# Mutating a minibinder against MSS4

The target is the guanine nucleotide exchange factor MSS4, from Pancrustacea.

Target sequence: MLDTSSVVSEGQNKSVVKCPHCDSQILSPQSATLLSQAHPLPTPTQPKEQQSPITEDLGEWWVVDDMFTFDNIGFSHTVGTTKYLVCADCERGPLGWHDNTSKKSYVALARVKHV

Starting minibinder: QEEEEELYYLKIKKKDGIIIVEQKKPGSSDYAMFIIRKNLTLEEILKKYGYNKEFIKYMKKYGLLKDDDYIVSKEFAKWRIKRLKELGYEWLLQ

Backbone model:
């Protein structure tokens, strides 16, 4: 289990954030703000014949205000008001979600590596 | 008429050290995929999308590897569909 205090400093990521699958860098240190809030995210593997994705609630997010802050990210097509975040290099995820209304991106602490 | 063929426009740009990849269907206002990637060359990202050495050489010869070049690829569309199916993400196909 991740010790969140070990990766946060003054509300920001003190660690580099990396893709857990291919180790590509997603965020530099001090580039995102911690948000503790429950929000659903689709699970990494989905049954084939689904109209809607199966989700799980995750409680901790790196909030990125400007998409150009990312070193590496992909945004899916729009589902409702949301796009889902994937690694640009391996396209695995979802690593998080993006709100088309607020233009903010939310990277799940549980879906990434901290280095 | 091929029922399994999907045409997507792929546009790859590099500006100020940032690579932007845009994939969309013709006429759509939404992106099928929008990618931000730093710290790669344009050639490296093209290789990721399956462009071989010969095609990249052809693009360079005709000046098609510019920051705001527009690139159309059926091969990328096929690769993307296969990838999403492998990951169980068919619901993201548009």

Every structure described here, and every gain, loss or tie in binding, is computed rather than measured.

1. The p.Gln23Leu/p.Tyr49Phe variant is predicted to bind more strongly than the starting design. On strand 2, Leu23 grazes target His77, where glutamine had no stable partner, while Phe49 in helix 1 gives up tyrosine's faint contact with target Glu91. The binder also shifts, settling its Asp30 against target Thr78 and its Ala32 against target Ser76, though Ala32 loses a backbone hydrogen bond to His77. The repositioning may matter more than either new side chain. This variant becomes the baseline.

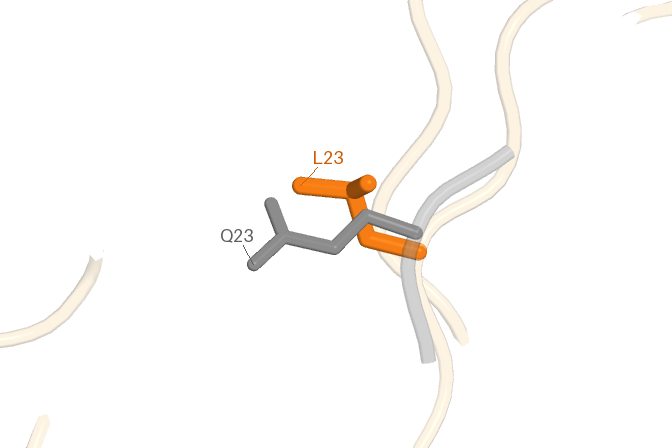
The p.Gln23Leu site, with the old side chain gray and the new one orange; target residues, blue in close-ups, are too distant to appear here. Throughout, dashed lines are the polar contacts of just the one model drawn; the text follows the consensus of the predictions, so the two can differ.

2. When introduced into this baseline, p.Lys24Gly/p.Asp69Ala greatly improves predicted binding. Neither original residue holds on to the target. Gly24 in strand 2 now brushes target His77, while Ala69 in strand 4 stays out of contact. Elsewhere, binder Asp30 comes to rest against His77, and the backbone of binder Arg37 gains a hydrogen bond to target Asn72. Removing the long lysine may let the binder sit closer, but the mutations' contributions cannot be separated. Both are carried forward in the new baseline.

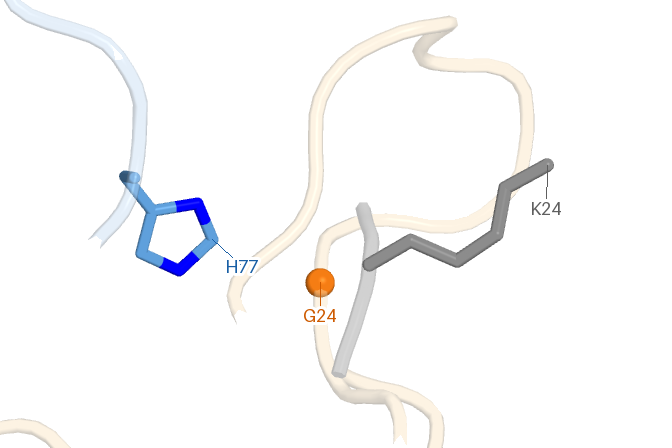
The p.Lys24Gly mutation beside target His77.

3. With p.Tyr70Glu/p.Tyr89Met, the complex is predicted to form less readily, so the baseline stays. Binder position 70, in strand 4, has no lasting target contact with either side chain. In helix 4, Tyr89 lies against target Val86 and Gly93 and hydrogen-bonds to the backbone of Glu91 and Gly93. Methionine keeps the packing and extends it to target Arg92, but it has no hydroxyl, and the missing hydrogen bonds plausibly explain the decline.

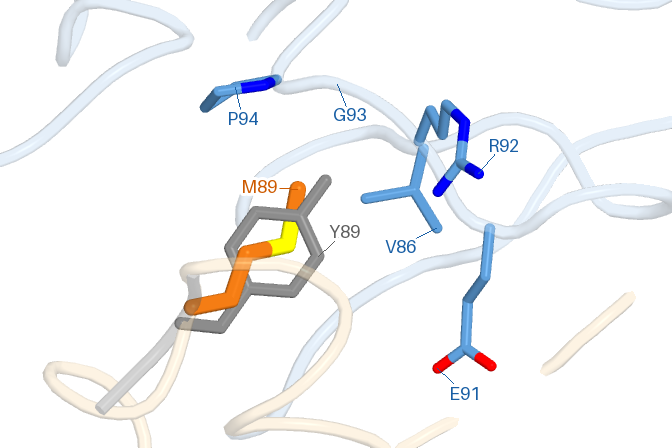
The p.Tyr89Met mutation among target Val86, Glu91, Arg92 and Gly93.

4. For p.Ala32Asn/p.Phe34Leu, predicted binding is lower, and the pair is dropped. Both mutations sit in strand 3. Ala32 fits against target Ser76 and His77, whereas asparagine keeps only Ser76. The Phe34 ring spans target Gly74, Ala88 and Glu91, whereas the smaller leucine reaches only Ala88. Binder Ile36 picks up a contact with that same alanine, apparently too little to make up for the thinner packing along the strand.

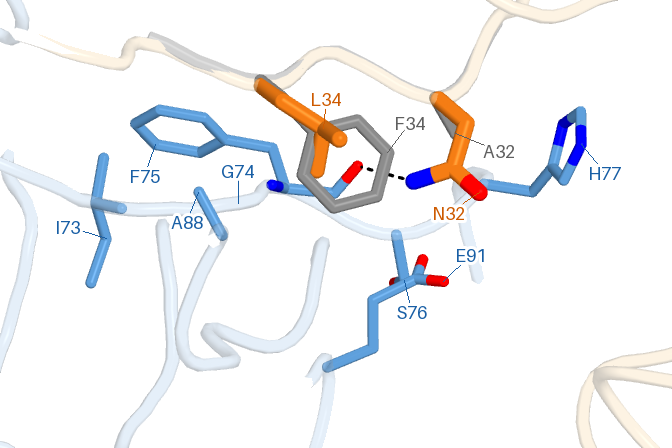
The p.Ala32Asn/p.Phe34Leu mutations with target Ile73 through His77, Ala88 and Glu91.

5. The binder receives p.Gly24Lys/p.Asp30Ser, and the predicted outcome is a steep decline. In the baseline, the loop residue Asp30 nestles against target His77 and Thr78, hydrogen-bonds to Thr78 and forms a salt bridge with target Lys83. Serine, shorter and uncharged, only skims His77 and Thr78. Restoring binder Lys24 also removes glycine's light touch on His77. Losing the carboxylate's network is a likely cause, although the reversion may add to it. Neither mutation is kept.

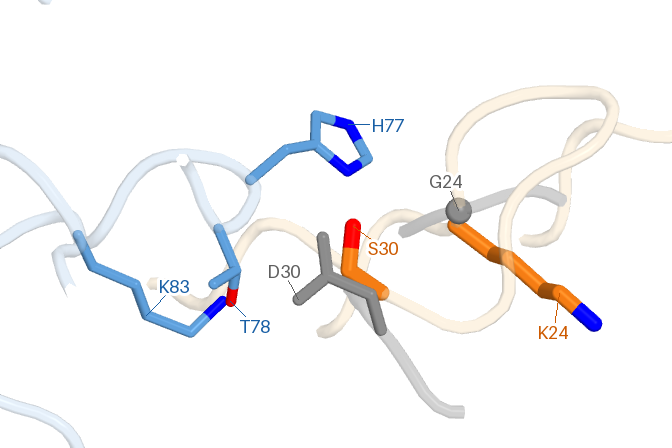
The p.Gly24Lys/p.Asp30Ser mutations with target His77, Thr78 and Lys83.

6. The p.Ala32Met/p.Arg83Ile variant has much weaker computed binding than the baseline and is set aside. Met32 retains alanine's contacts with target Ser76 and His77. The clearer change is in helix 3, where Arg83 forms a salt bridge with target Glu91 and a hydrogen bond to the backbone of target Cys90. Isoleucine can supply neither and leaves the interface. That loss may be costly, though extra bulk at binder position 32 could also contribute.

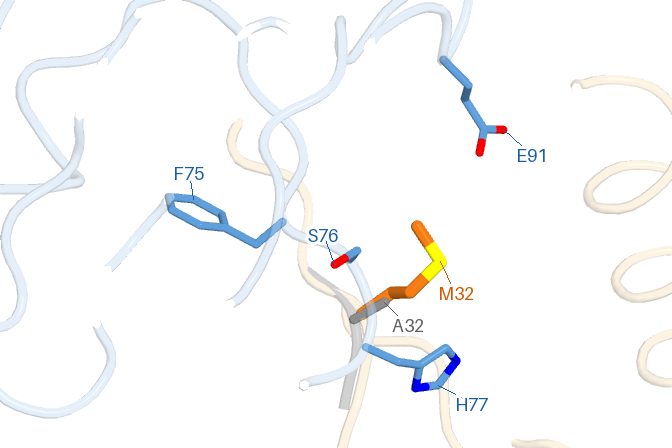
The p.Ala32Met mutation with target Phe75, Ser76, His77 and Glu91.

7. Introducing p.Met33Gly/p.Glu90His has little effect on predicted binding. In strand 3, Gly33 loses methionine's packing against target Met67 and Phe75 but preserves the backbone hydrogen bond to Phe75, and binder Tyr31 now leans on that ring. In helix 4, His90 trades glutamate's hydrogen bond to the backbone of target Glu49 for bonds to the backbone of target Pro47 and Lys48. Gains may offset losses, or neither side chain may matter much. The baseline is unchanged.

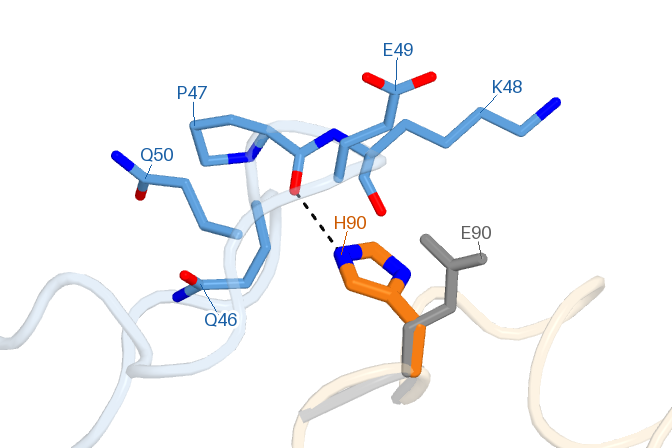
The p.Glu90His mutation beside target Gln46 through Gln50.

8. With p.Ile36Val/p.Tyr89Lys, the complex is expected to form far less readily, and the baseline stands. In strand 3, valine skirts target Asp71, Asn72 and Ala88 just as isoleucine does, although neighboring binder Ile35 loses its packing against target Ile73. Lys89 keeps a hydrogen bond to the backbone of target Gly93 but gives up tyrosine's packing and its bond to target Glu91. A flexible, charged chain seems a poor substitute for the ring.

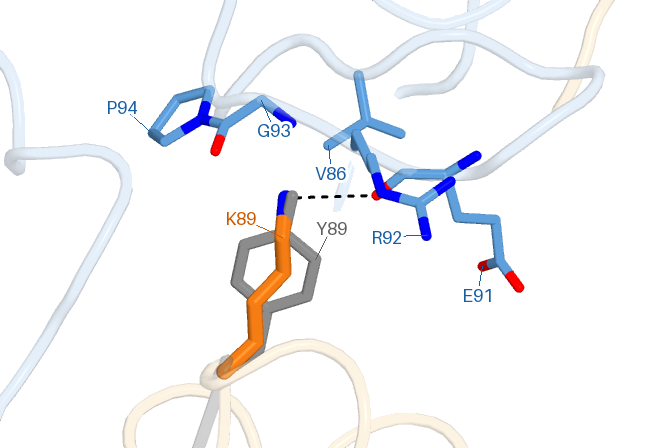
The p.Tyr89Lys mutation with target Val86 and Glu91 through Pro94.

9. For p.Leu23His/p.Trp91Pro, modelled binding is much lower, so neither mutation is retained. His23 makes the same marginal contact with target His77 as leucine. Trp91, in helix 4, covers a broad patch formed by target Pro42, Gln46, Pro53, Tyr84 and Pro94, and proline loses all of it. Proline and tyrosine rings are good partners for a flat indole, so uncovering them probably drives the drop. The new proline may also distort the binder's helix.

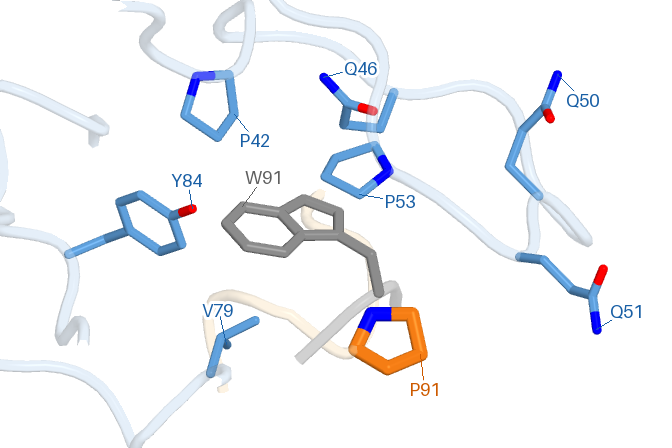
The p.Trp91Pro mutation with target residues including Pro42, Gln46, Pro53 and Tyr84.

10. The change is p.Lys48Ile/p.Arg83Asp, and the result is a large fall in predicted binding. Binder Lys48, in helix 1, donates hydrogen bonds to the backbone of target Ala88 and Asp89, which isoleucine merely brushes. Asp83 loses arginine's links to target Cys90 and Glu91. Together the mutations remove positive charge and add negative charge opposite an acidic target loop, which is probably unfavorable. The variant is discarded.

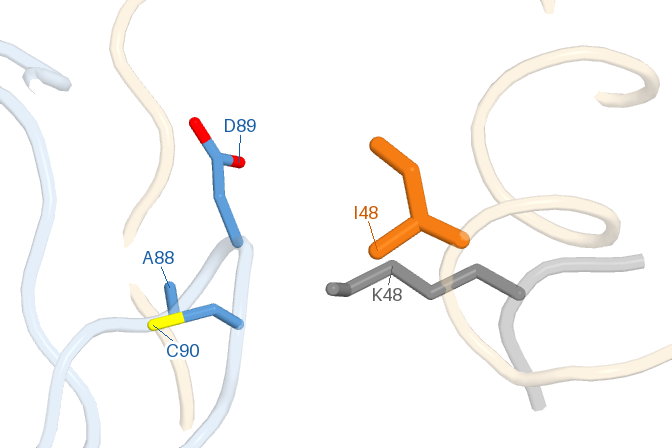
The p.Lys48Ile mutation opposite target Ala88, Asp89 and Cys90.

11. The p.Tyr9Leu/p.Tyr89Leu variant is predicted to bind far more weakly than the baseline and goes no further. Binder position 9, in strand 1, has no stable target partner before or after. Leu89 makes only glancing contact with target Val86, Glu91 and Gly93, without tyrosine's hydrogen bonds. Binder Asp30 also loses its hydrogen bonds to target Thr78. Hydrophobicity alone appears insufficient at position 89, though an effect of Leu9 on the fold cannot be excluded.

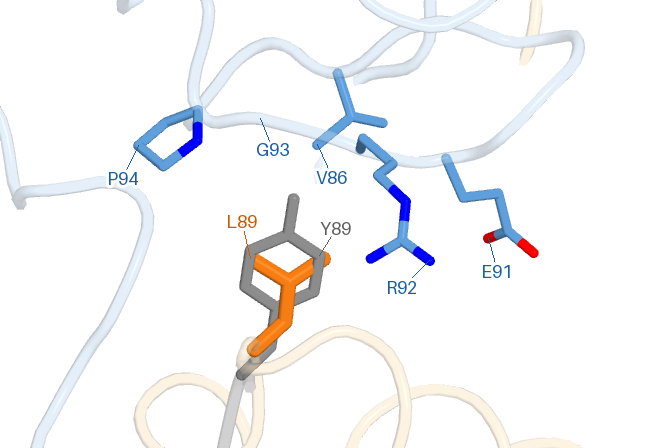
The p.Tyr89Leu mutation near target Val86, Glu91 and Gly93.

12. When introduced into the baseline, p.Gly24Gln/p.Lys48Asn sharply impairs predicted binding. Gln24 loses glycine's slight contact with target His77. Asn48 can donate hydrogen bonds, but it seems too short to reach the backbone of target Ala88 and Asp89 as lysine does, and it carries no charge. The result fits a need for reach at binder position 48, for minimal bulk at position 24, or both. The baseline keeps its glycine and lysine.

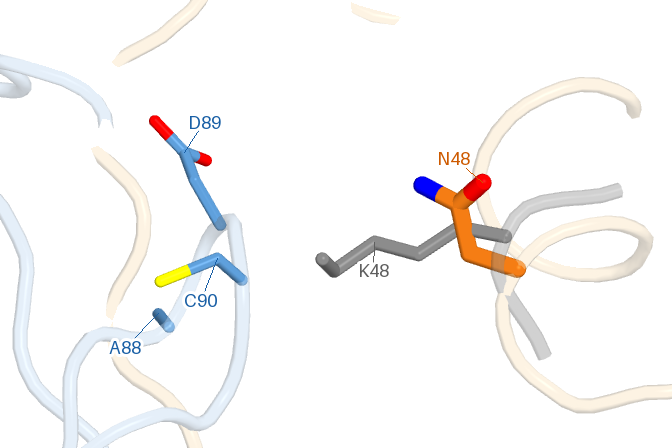
The p.Lys48Asn mutation with target Ala88, Asp89 and Cys90.

13. With p.Asp30Leu/p.Leu92Arg, the modelled complex forms much less readily, and the pair is dropped. Leu30 resembles aspartate in shape but loses its whole network with target His77, Thr78 and Lys83. In helix 4, Arg92 replaces leucine's packing against target Ser76 with a hydrogen bond. Nearby contacts rearrange, as binder Tyr31 engages His77 and binder Ala32 lets go of Ser76 and His77. As with serine at position 30, the missing carboxylate is a likely contributor.

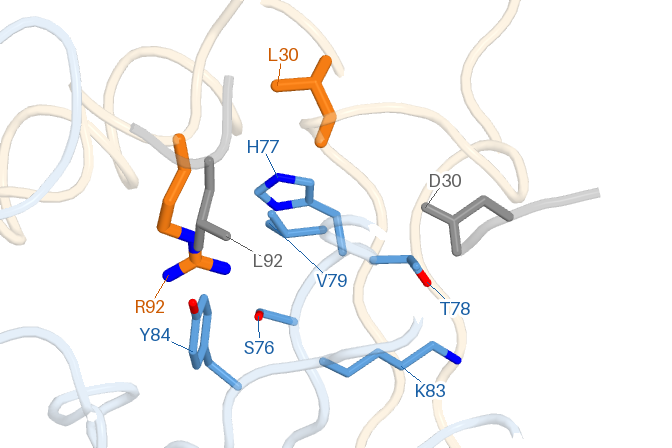
The p.Asp30Leu/p.Leu92Arg mutations with target Ser76 through Val79, Lys83 and Tyr84.

14. For p.Arg37Gly/p.Arg80Val, predicted binding is far lower, and the baseline stays. Arg37, in the loop after strand 3, hydrogen-bonds to the backbone of target Phe68 and Phe70, while its own backbone engages target Asp71 and Asn72. Arg80, in helix 3, forms a salt bridge with target Glu91. Glycine and valine cannot reproduce those side-chain interactions, but the variant cannot be placed reliably on the target, so its contacts are unknown.

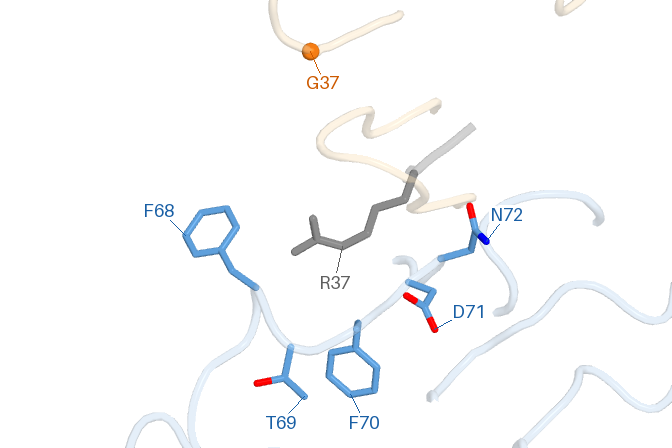
The p.Arg37Gly mutation, overlaid on the baseline's pose, beside target Phe68 through Asn72.

15. The binder takes on p.Leu23Met/p.Arg83Lys, and the outcome is essentially no change in computed binding. Met23 grazes target His77 as leucine does. Binder Lys83 loses arginine's hydrogen bond to target Cys90 and its salt bridge, keeping only a faint contact with target Glu91. Set beside the isoleucine and aspartate variants, this suggests that positive charge near the acidic loop may matter more than those particular bonds. The baseline is retained.

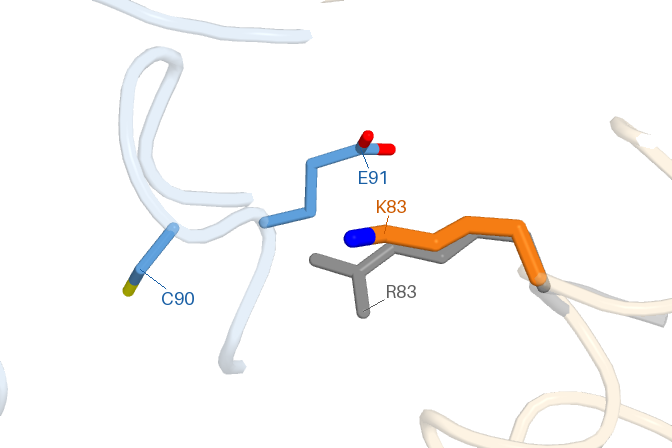
The p.Arg83Lys mutation beside target Cys90 and Glu91.

16. The p.Ile35Ala/p.Arg37Val variant has far weaker predicted binding than the baseline and is not kept. Ile35, in strand 3, tucks against target Met67, Phe68 and Ile73 and pairs with the Ile73 backbone. Alanine would leave much of this hydrophobic patch bare, and valine lacks the group Arg37 uses to bond to the backbone of target Phe68 and Phe70. No dependable binding arrangement emerges for the variant, so this explanation rests on the baseline's contacts.

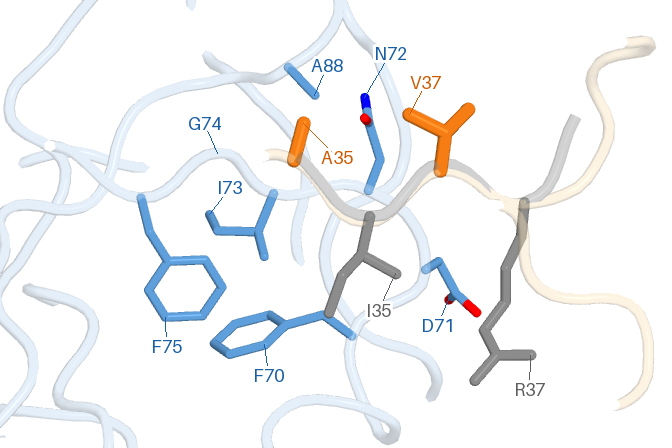
The p.Ile35Ala/p.Arg37Val mutations with target Phe70 through Phe75 and Ala88.

The best design overall is variant 2, which carries p.Gln23Leu/p.Lys24Gly/p.Tyr49Phe/p.Asp69Ala. It is predicted to bind far better than the starting design, with a confidently modelled interface.

Final sequence: QEEEEELYYLKIKKKDGIIIVELGKPGSSDYAMFIIRKNLTLEEILKKFGYNKEFIKYMKKYGLLKDDAYIVSKEFAKWRIKRLKELGYEWLLQ

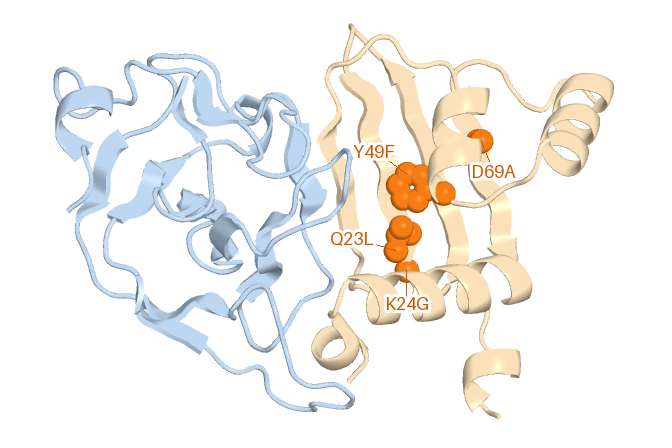
The final complex, with the target pale blue, the binder pale orange and side chains that differ from the start as orange spheres.

Against MSS4, the predictions favor a binder strand that pairs with the backbone of target Ile73 and Phe75. That strand does best with a small residue at position 32, an aromatic at 34 and a sizeable hydrophobic side chain at 35, followed by arginine at 37. The side chain at 33 appears more dispensable.

Around the strand, the predictions favor binder Asp30 facing target Thr78 and Lys83, and long, positive side chains at binder positions 48, 80 and 83 facing the loop that holds target Asp89 and Glu91. In helix 4, Tyr89 supplies both a ring and a hydroxyl, and Trp91 covers a proline-rich patch.

Because the mutations come in pairs, these assignments remain inferences. The predicted gains come from changes at or beyond the edge of the interface that leave these side chains intact. The changes to avoid are neutralizing binder Asp30, putting a long side chain back at 24, trimming Phe34, Ile35 or Arg37, stripping positive charge opposite the acidic loop, and replacing the aromatics at 89 and 91 with non-aromatic residues.